# A nanobody against a DUF1579 domain-containing protein

The surface this nanobody covers on a bacterial DUF1579 domain-containing protein is largely hydrophobic. It includes a methionine-rich loop, another loop bearing phenylalanine and proline, and a patch of side chains on nearby strands.

Target sequence: MQTEQQKEHAWLMKLCGDWTSKGEMAGEPGKPAETWESTERVSPVGDIWVQCEGRTEMKDGTIGTTVMTLGYDPATKEFVGNFIASMMTHMWIYEGALDAAEKVLTLNTEGPDFGKPGTYAKYKDVIEIIDDDHRTLTSWMHTDDGNWNQIMRADYSRKK

Starting nanobody: DVQLVESGGGLVQPGGSLRLSCAASGFDANSYGLGWFRQAPGKEREFIGAIIALDFLAFYAVSVKGRFTISRDNSKNTLYLQMNSLRPEDTAVYYCAAISMSRNPEYRNKAYWGQGTLVTVSS

A model of the two together, with the target as the first chain:
Amino acid sequence: MQTEQQKEHAWLMKLCGDWTSKGEMAGEPGKPAETWESTERVSPVGDIWVQCEGRTEMKDGTIGTTVMTLGYDPATKEFVGNFIASMMTHMWIYEGALDAAEKVLTLNTEGPDFGKPGTYAKYKDVIEIIDDDHRTLTSWMHTDDGNWNQIMRADYSRKK
Amino acid sequence: DVQLVESGGGLVQPGGSLRLSCAASGFDANSYGLGWFRQAPGKEREFIGAIIALDFLAFYAVSVKGRFTISRDNSKNTLYLQMNSLRPEDTAVYYCAAISMSRNPEYRNKAYWGQGTLVTVSS
């Protein structure tokens, strides 16, 4: 008899805990990349979902908050979820897969193509577990030439 | 009403720098991505870059990557474009744009444009 929790749900539970992160975007030539620091608390919802609540002090002193919710649907064998942020009204909807080594979760989504207003582009967010206390999040946009351009990277360290 | 007003254009020598400003009003900036475009004489409008989630995520066209930087001052609702190492081919009218992030097909074609500011790079 199958239990309610699958191994994919258990993989997500590895993300639970309190984290600090350092984000980075490609910066100006001859200057350091622009960086920011955030905190994130990852909590289980039952034993089959995680909710990742991020917090960043913005340059103007206001607090930006983010929520990423991740799960796994055994019927479709896909990871599912979404991402929202206090500074934008677009909800990013995920469908994803874990690699064979069970280290890299790729979350596919779509959203506005800002270079072509009125159209959508393919995006992906990639979570890689490095070890028990370190992981990365990278965000990518698919371009018309068939390449993926990285638009953001964040390095997470577990608190304590 | 949505208003976008660019300023800071002018004449600059090759290799110089210039900072453009875009004052934005009349809309919820959280519902729009803010970006810069340019149009050289006789050419179609070209994407430069955009910033979303206030100043959390930025995208740049390959042609300007490493030379141009987009930033935003949320307290003044102002978008900036810092242009360094300017070349004669950067000569164009520069436009600020507010680009809809709506999922609804009836609204996702909405983009609001400023009137533009001319940048001329010449010796």

All structures here, and all gains, losses and ties in binding, are computed rather than measured. Each round mutates the baseline, meaning the best design so far. Numbering is sequential along each chain and follows no antibody scheme.

## CDR2, the F114 loop and the strands

Round 1 makes I52→W in the binder's CDR2, where isoleucine rests against target F114. After this mutation, the predicted affinity is lower. No reliable pose emerges, so there are no new contacts to inspect. Binder F47, A50, F59, I99 and M101 also gather around F114, and may leave too little room for tryptophan. I52 stays.

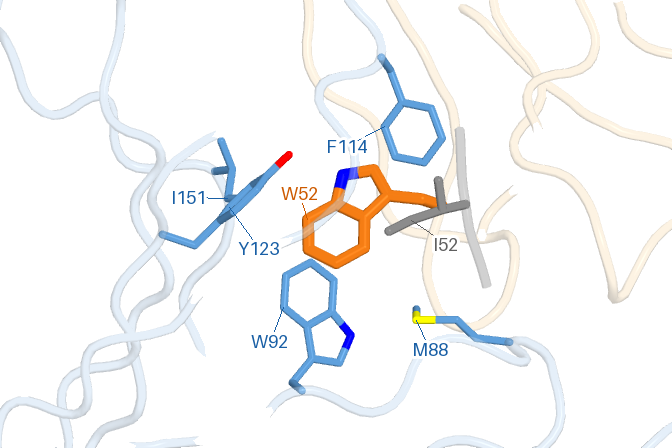
Binder I52→W, with the old side chain in gray, the new one in orange, and target M88, W92, F114, Y123 and I151 in blue. Throughout, dashed lines are the polar contacts of just the one model drawn; some don't hold up in repeat predictions, and the text doesn't count them.

Round 2 tries F56→W, enlarging a CDR2 ring that lies against target W36. In the calculations, this appears to boost binding. The tryptophan keeps W36 and also reaches target M58, T66, F83 and M87, while binder A53 picks up target M88. The broader ring probably covers hydrophobic surface that phenylalanine leaves open. W56 joins the baseline.

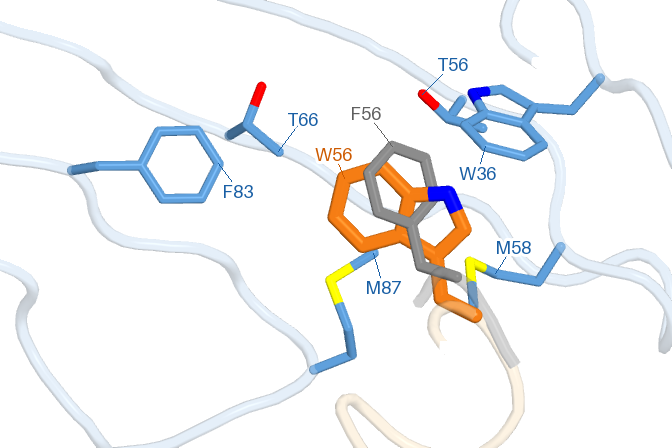
Binder F56→W with target W36, T56, M58, T66, F83 and M87.

## CDR1 and CDR2 beside T89, M25 and F114

Round 3 makes S31→Q in CDR1, replacing a serine that hydrogen-bonds to target T89. There is reason to expect that this makes binding much weaker. The complex cannot be placed with confidence, so contacts offer no explanation. S31 stays.

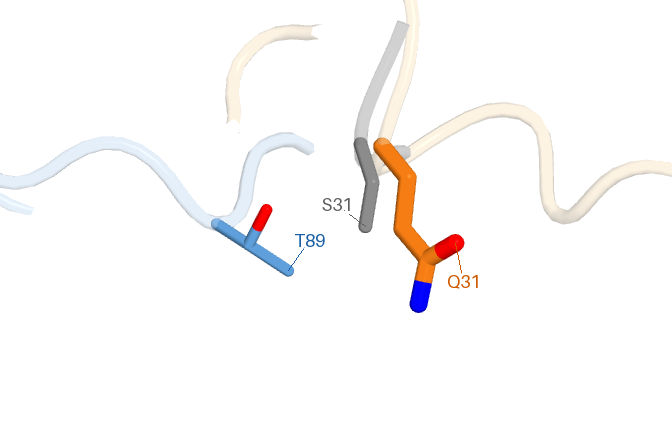
Binder S31→Q beside target T89.

Round 4 introduces L57→P in CDR2, where leucine touches target M25. The mutant is predicted to underperform the baseline by a wide margin, and its pose is uncertain. Proline restricts the backbone and lacks an amide hydrogen, so it may distort the loop that carries neighbouring W56. L57 is retained.

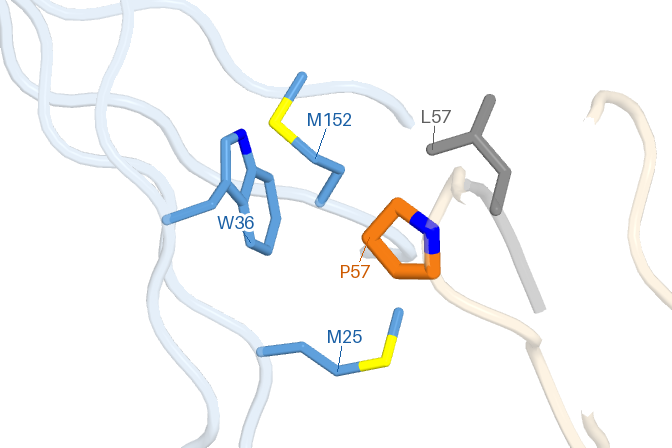
Binder L57→P with target M25, W36 and M152.

Round 5 tests G33→Y at a CDR1 glycine that only grazes target F114. Relative to the baseline, the modelled mutant probably binds far worse. No dependable pose is available. A large ring may not fit here, or the binder may need the backbone freedom of glycine. G33 remains.

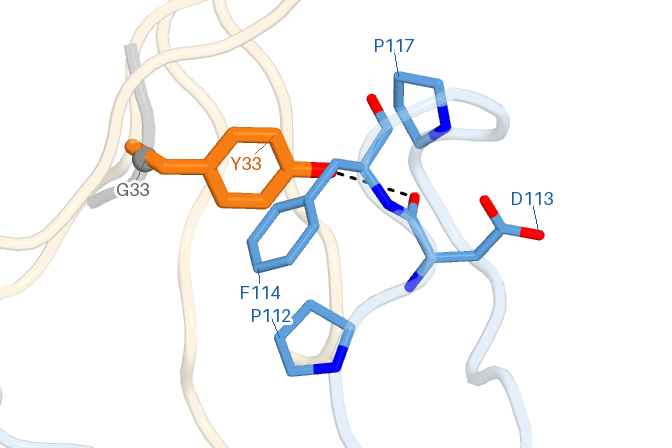
Binder G33→Y with target P112, D113, F114 and P117.

## CDR1 on the methionine-rich loop

Round 6 makes N30→A. In the current baseline, this asparagine lies against target M87, and its backbone hydrogen-bonds to the backbone of target T89. Predicted binding remains comparable. Alanine touches target M88 instead and keeps the hydrogen bond, which needs no particular side chain. The asparagine's amide therefore seems to add little. The baseline keeps N30.

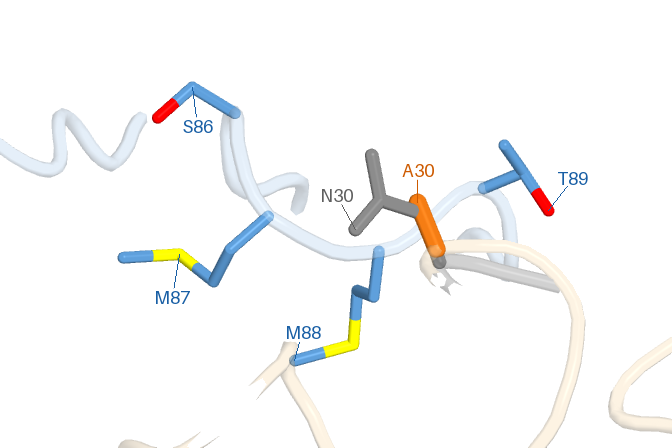
Binder N30→A with target S86, M87, M88 and T89.

Round 7 tries N30→R, replacing the same asparagine on target M87 and T89. After this mutation, the computed affinity is higher. Arginine lies against both M87 and M88 and preserves the backbone bond to T89, although binder G66 loses a backbone hydrogen bond to target E28. Its long aliphatic stem may suit the methionines, and its positive charge may help, though no salt bridge appears. R30 is carried forward with W56.

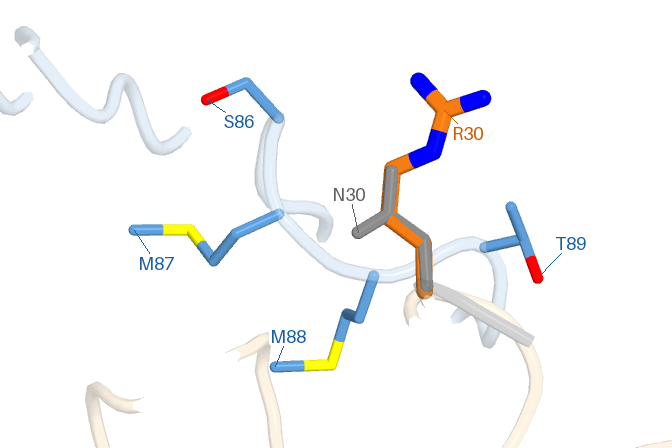
Binder N30→R with target S86, M87, M88 and T89.

Round 8 makes R30→W, putting an aromatic ring where arginine meets target M87, M88 and T89. In the calculations, this appears to compromise binding. Tryptophan keeps those contacts and adds backbone hydrogen bonding to T89, but binder W56 loses target F83 and binder F59 loses target F114. The bulky ring may shift the binder enough to loosen packing elsewhere. R30 stays.

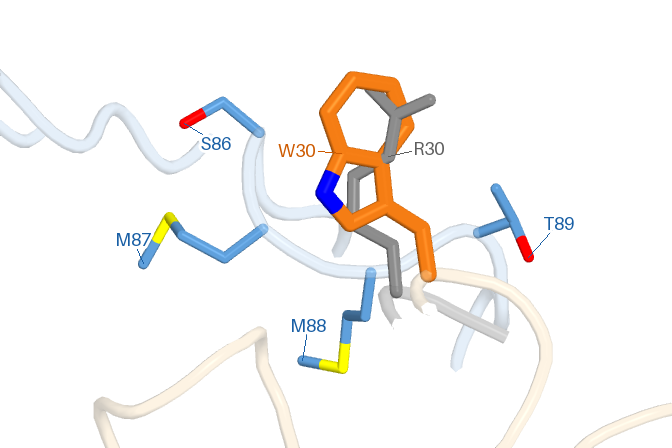
Binder R30→W with target S86, M87, M88 and T89.

## The CDRs along the stretch from M87 to I93

Round 9 tests R103→G in CDR3. This arginine rests on target H90 and I93 and hydrogen-bonds to the backbone of target M91. The mutation is expected to make binding neither appreciably stronger nor weaker. Those contacts disappear, and glycine forms a backbone hydrogen bond to target Y120. The new bond may offset the loss, or the arginine may contribute little to begin with. R103 remains in the baseline.

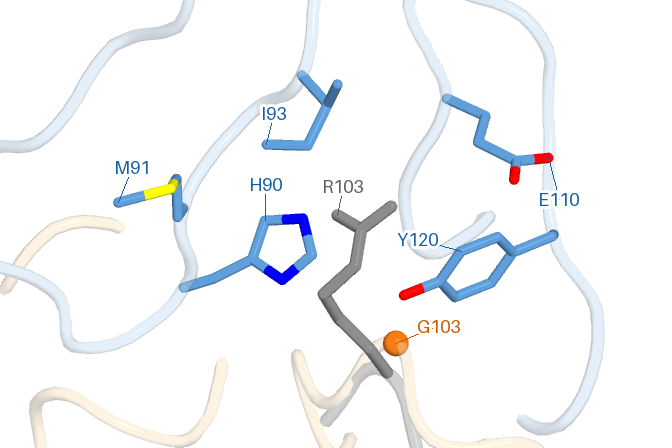
Binder R103→G with target H90, M91, I93, E110 and Y120.

Round 10 makes R30→D, reversing the charge of the residue that touches target M87 and M88 and bonds to T89. The mutant is predicted to fall far short of the baseline. Yet aspartate keeps all of these contacts, and binder F59 gains target M141, so the contacts do not explain the drop. One possibility is that a short side chain holds its negative charge too near the methionines, where shedding water is costly. R30 is retained.

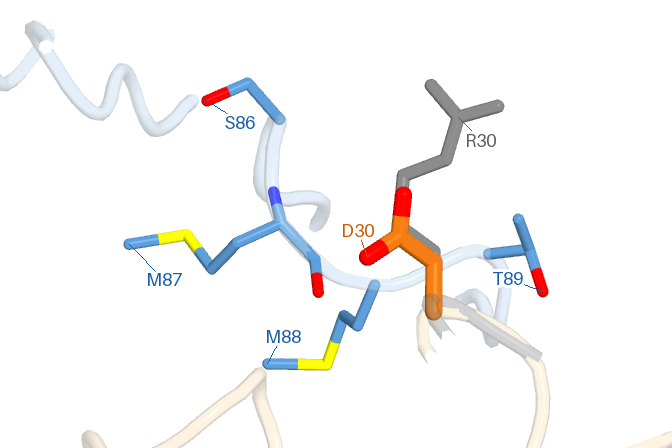
Binder R30→D with target S86, M87, M88 and T89.

Round 11 introduces A53→I in CDR2, where alanine sits against target M87. Compared with the baseline, this design probably binds much worse, according to the prediction. Isoleucine touches both M87 and M88, binder L54 gains target M58, and binder F59 gains target M141. However, binder W56 loses target T66 and F83. The branched side chain may push the tryptophan off part of its patch, a cost the added contacts would not repay. A53 stays.

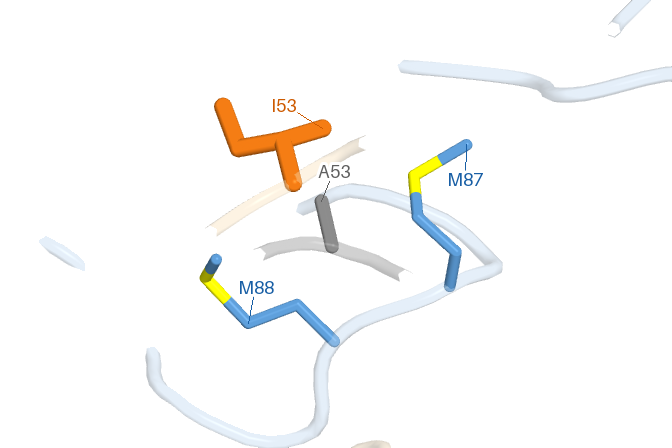
Binder A53→I with target M87 and M88.

Round 12 returns to S31→Q, now on the baseline containing R30, where serine still hydrogen-bonds to target T89. Modelled binding remains about the same. Glutamine rests against T89 without the serine's hydrogen bond, while binder R30 gains backbone hydrogen bonding to that threonine.

The same mutation gives a large predicted loss in round 3, and the backgrounds differ only at position 30. Arginine may help the loop accommodate glutamine, although the uncertain pose in the earlier round limits the comparison. The baseline keeps S31.

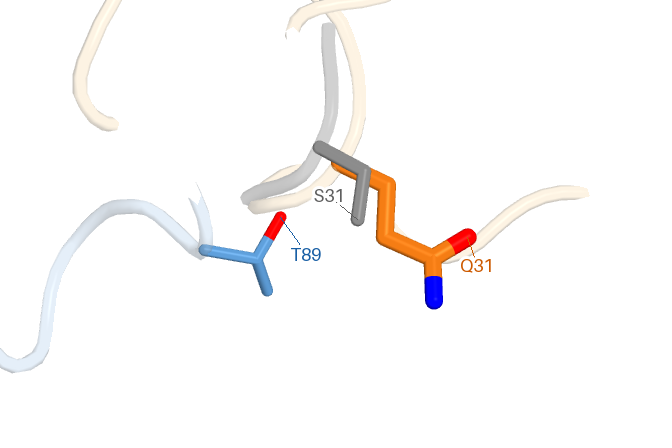
Binder S31→Q beside target T89.

Round 13 makes R30→M, placing a long, uncharged side chain where arginine contacts target M87, M88 and T89. After this mutation, the predicted affinity is lower. Methionine preserves the packing and the backbone bond, and binder K65 gains a contact with target G27.

Tryptophan, aspartate and methionine all touch the same target methionines as arginine, yet all trail it in the predictions. Packing alone therefore cannot explain the preference. A role for positive charge would fit the series, including the tie between alanine and asparagine, but remains an inference. R30 stays.

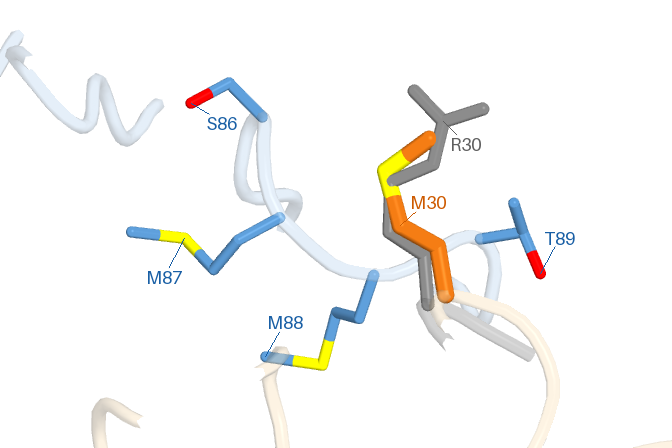
Binder R30→M with target S86, M87, M88 and T89.

## Around P112, F114 and P117

Round 14 tries G33→V at the CDR1 glycine that lightly brushes target F114. In the calculations, this appears to weaken binding. Valine packs against target P112 and F114, but binder I99 and M101 both lose F114, with M101 gaining a backbone hydrogen bond to target Y120. Valine seems to win its place by displacing CDR3, and similar crowding could account for the larger penalty with tyrosine. G33 is retained.

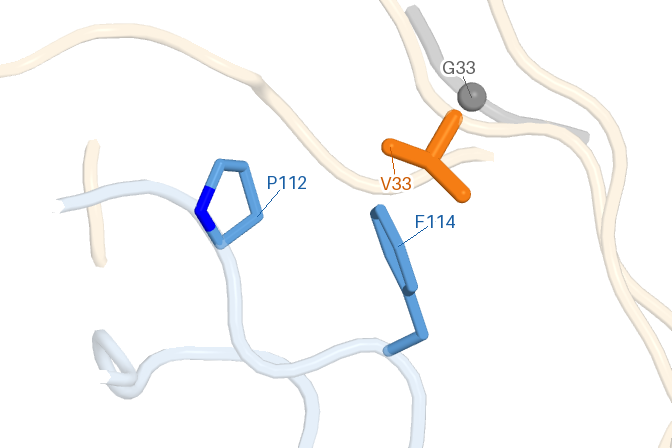
Binder G33→V with target P112 and F114.

Round 15 makes A111→V in CDR3, where alanine only just reaches target P117. There is reason to expect that this makes binding stronger. Valine now sits against the proline, with no contacts lost elsewhere. Its extra methyl groups probably fill a small gap beside the nonpolar ring. V111 joins the baseline.

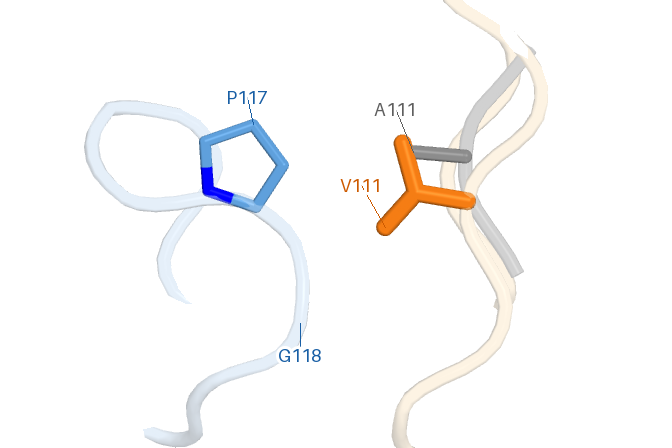
Binder A111→V with target P117 and G118.

## The whole interface

The best design combines N30→R, F56→W and A111→V. It is predicted to bind far better than the starting nanobody, with moderate confidence in the modelled interface.

Final nanobody: DVQLVESGGGLVQPGGSLRLSCAASGFDARSYGLGWFRQAPGKEREFIGAIIALDWLAFYAVSVKGRFTISRDNSKNTLYLQMNSLRPEDTAVYYCAAISMSRNPEYRNKVYWGQGTLVTVSS

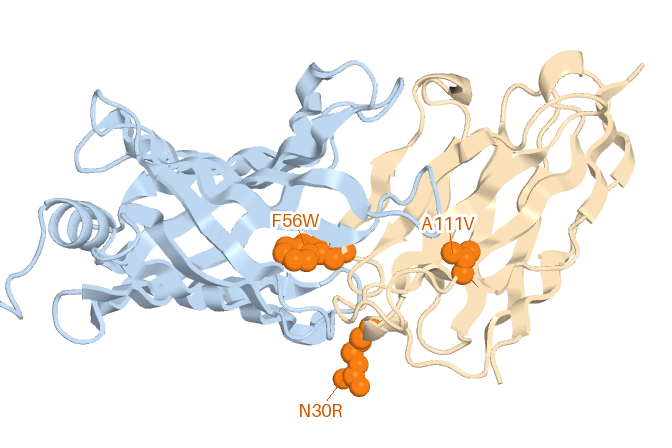
The final complex, with the target in pale blue, the binder in pale orange, and the side chains that differ from the start as orange spheres.

The predictions favor a binder that encloses the target's F114 loop in closely fitted hydrophobic side chains. Binder F47, A50, I52, F59, I99 and M101 surround target F114, while binder F37, I99, V111 and W113 meet target P117, with valine preferred over alanine at 111. At binder position 56 they favor a broad aromatic ring, with tryptophan spanning target W36, M58, T66 and M87.

Along the methionine-rich loop, arginine is the favored residue among those tried at binder position 30, lying against target M87 and M88 with its backbone bonded to T89. Binder position 31 accepts serine or, alongside R30, glutamine. Position 103 does about equally well with arginine or glycine.

The predictions argue against aspartate at binder position 30 and, less sharply, tryptophan or methionine there. They also disfavor proline at 57 and added bulk at G33, I52 and A53. A larger side chain is most promising where it reaches open target surface without disturbing binder W56 or the packing around target F114.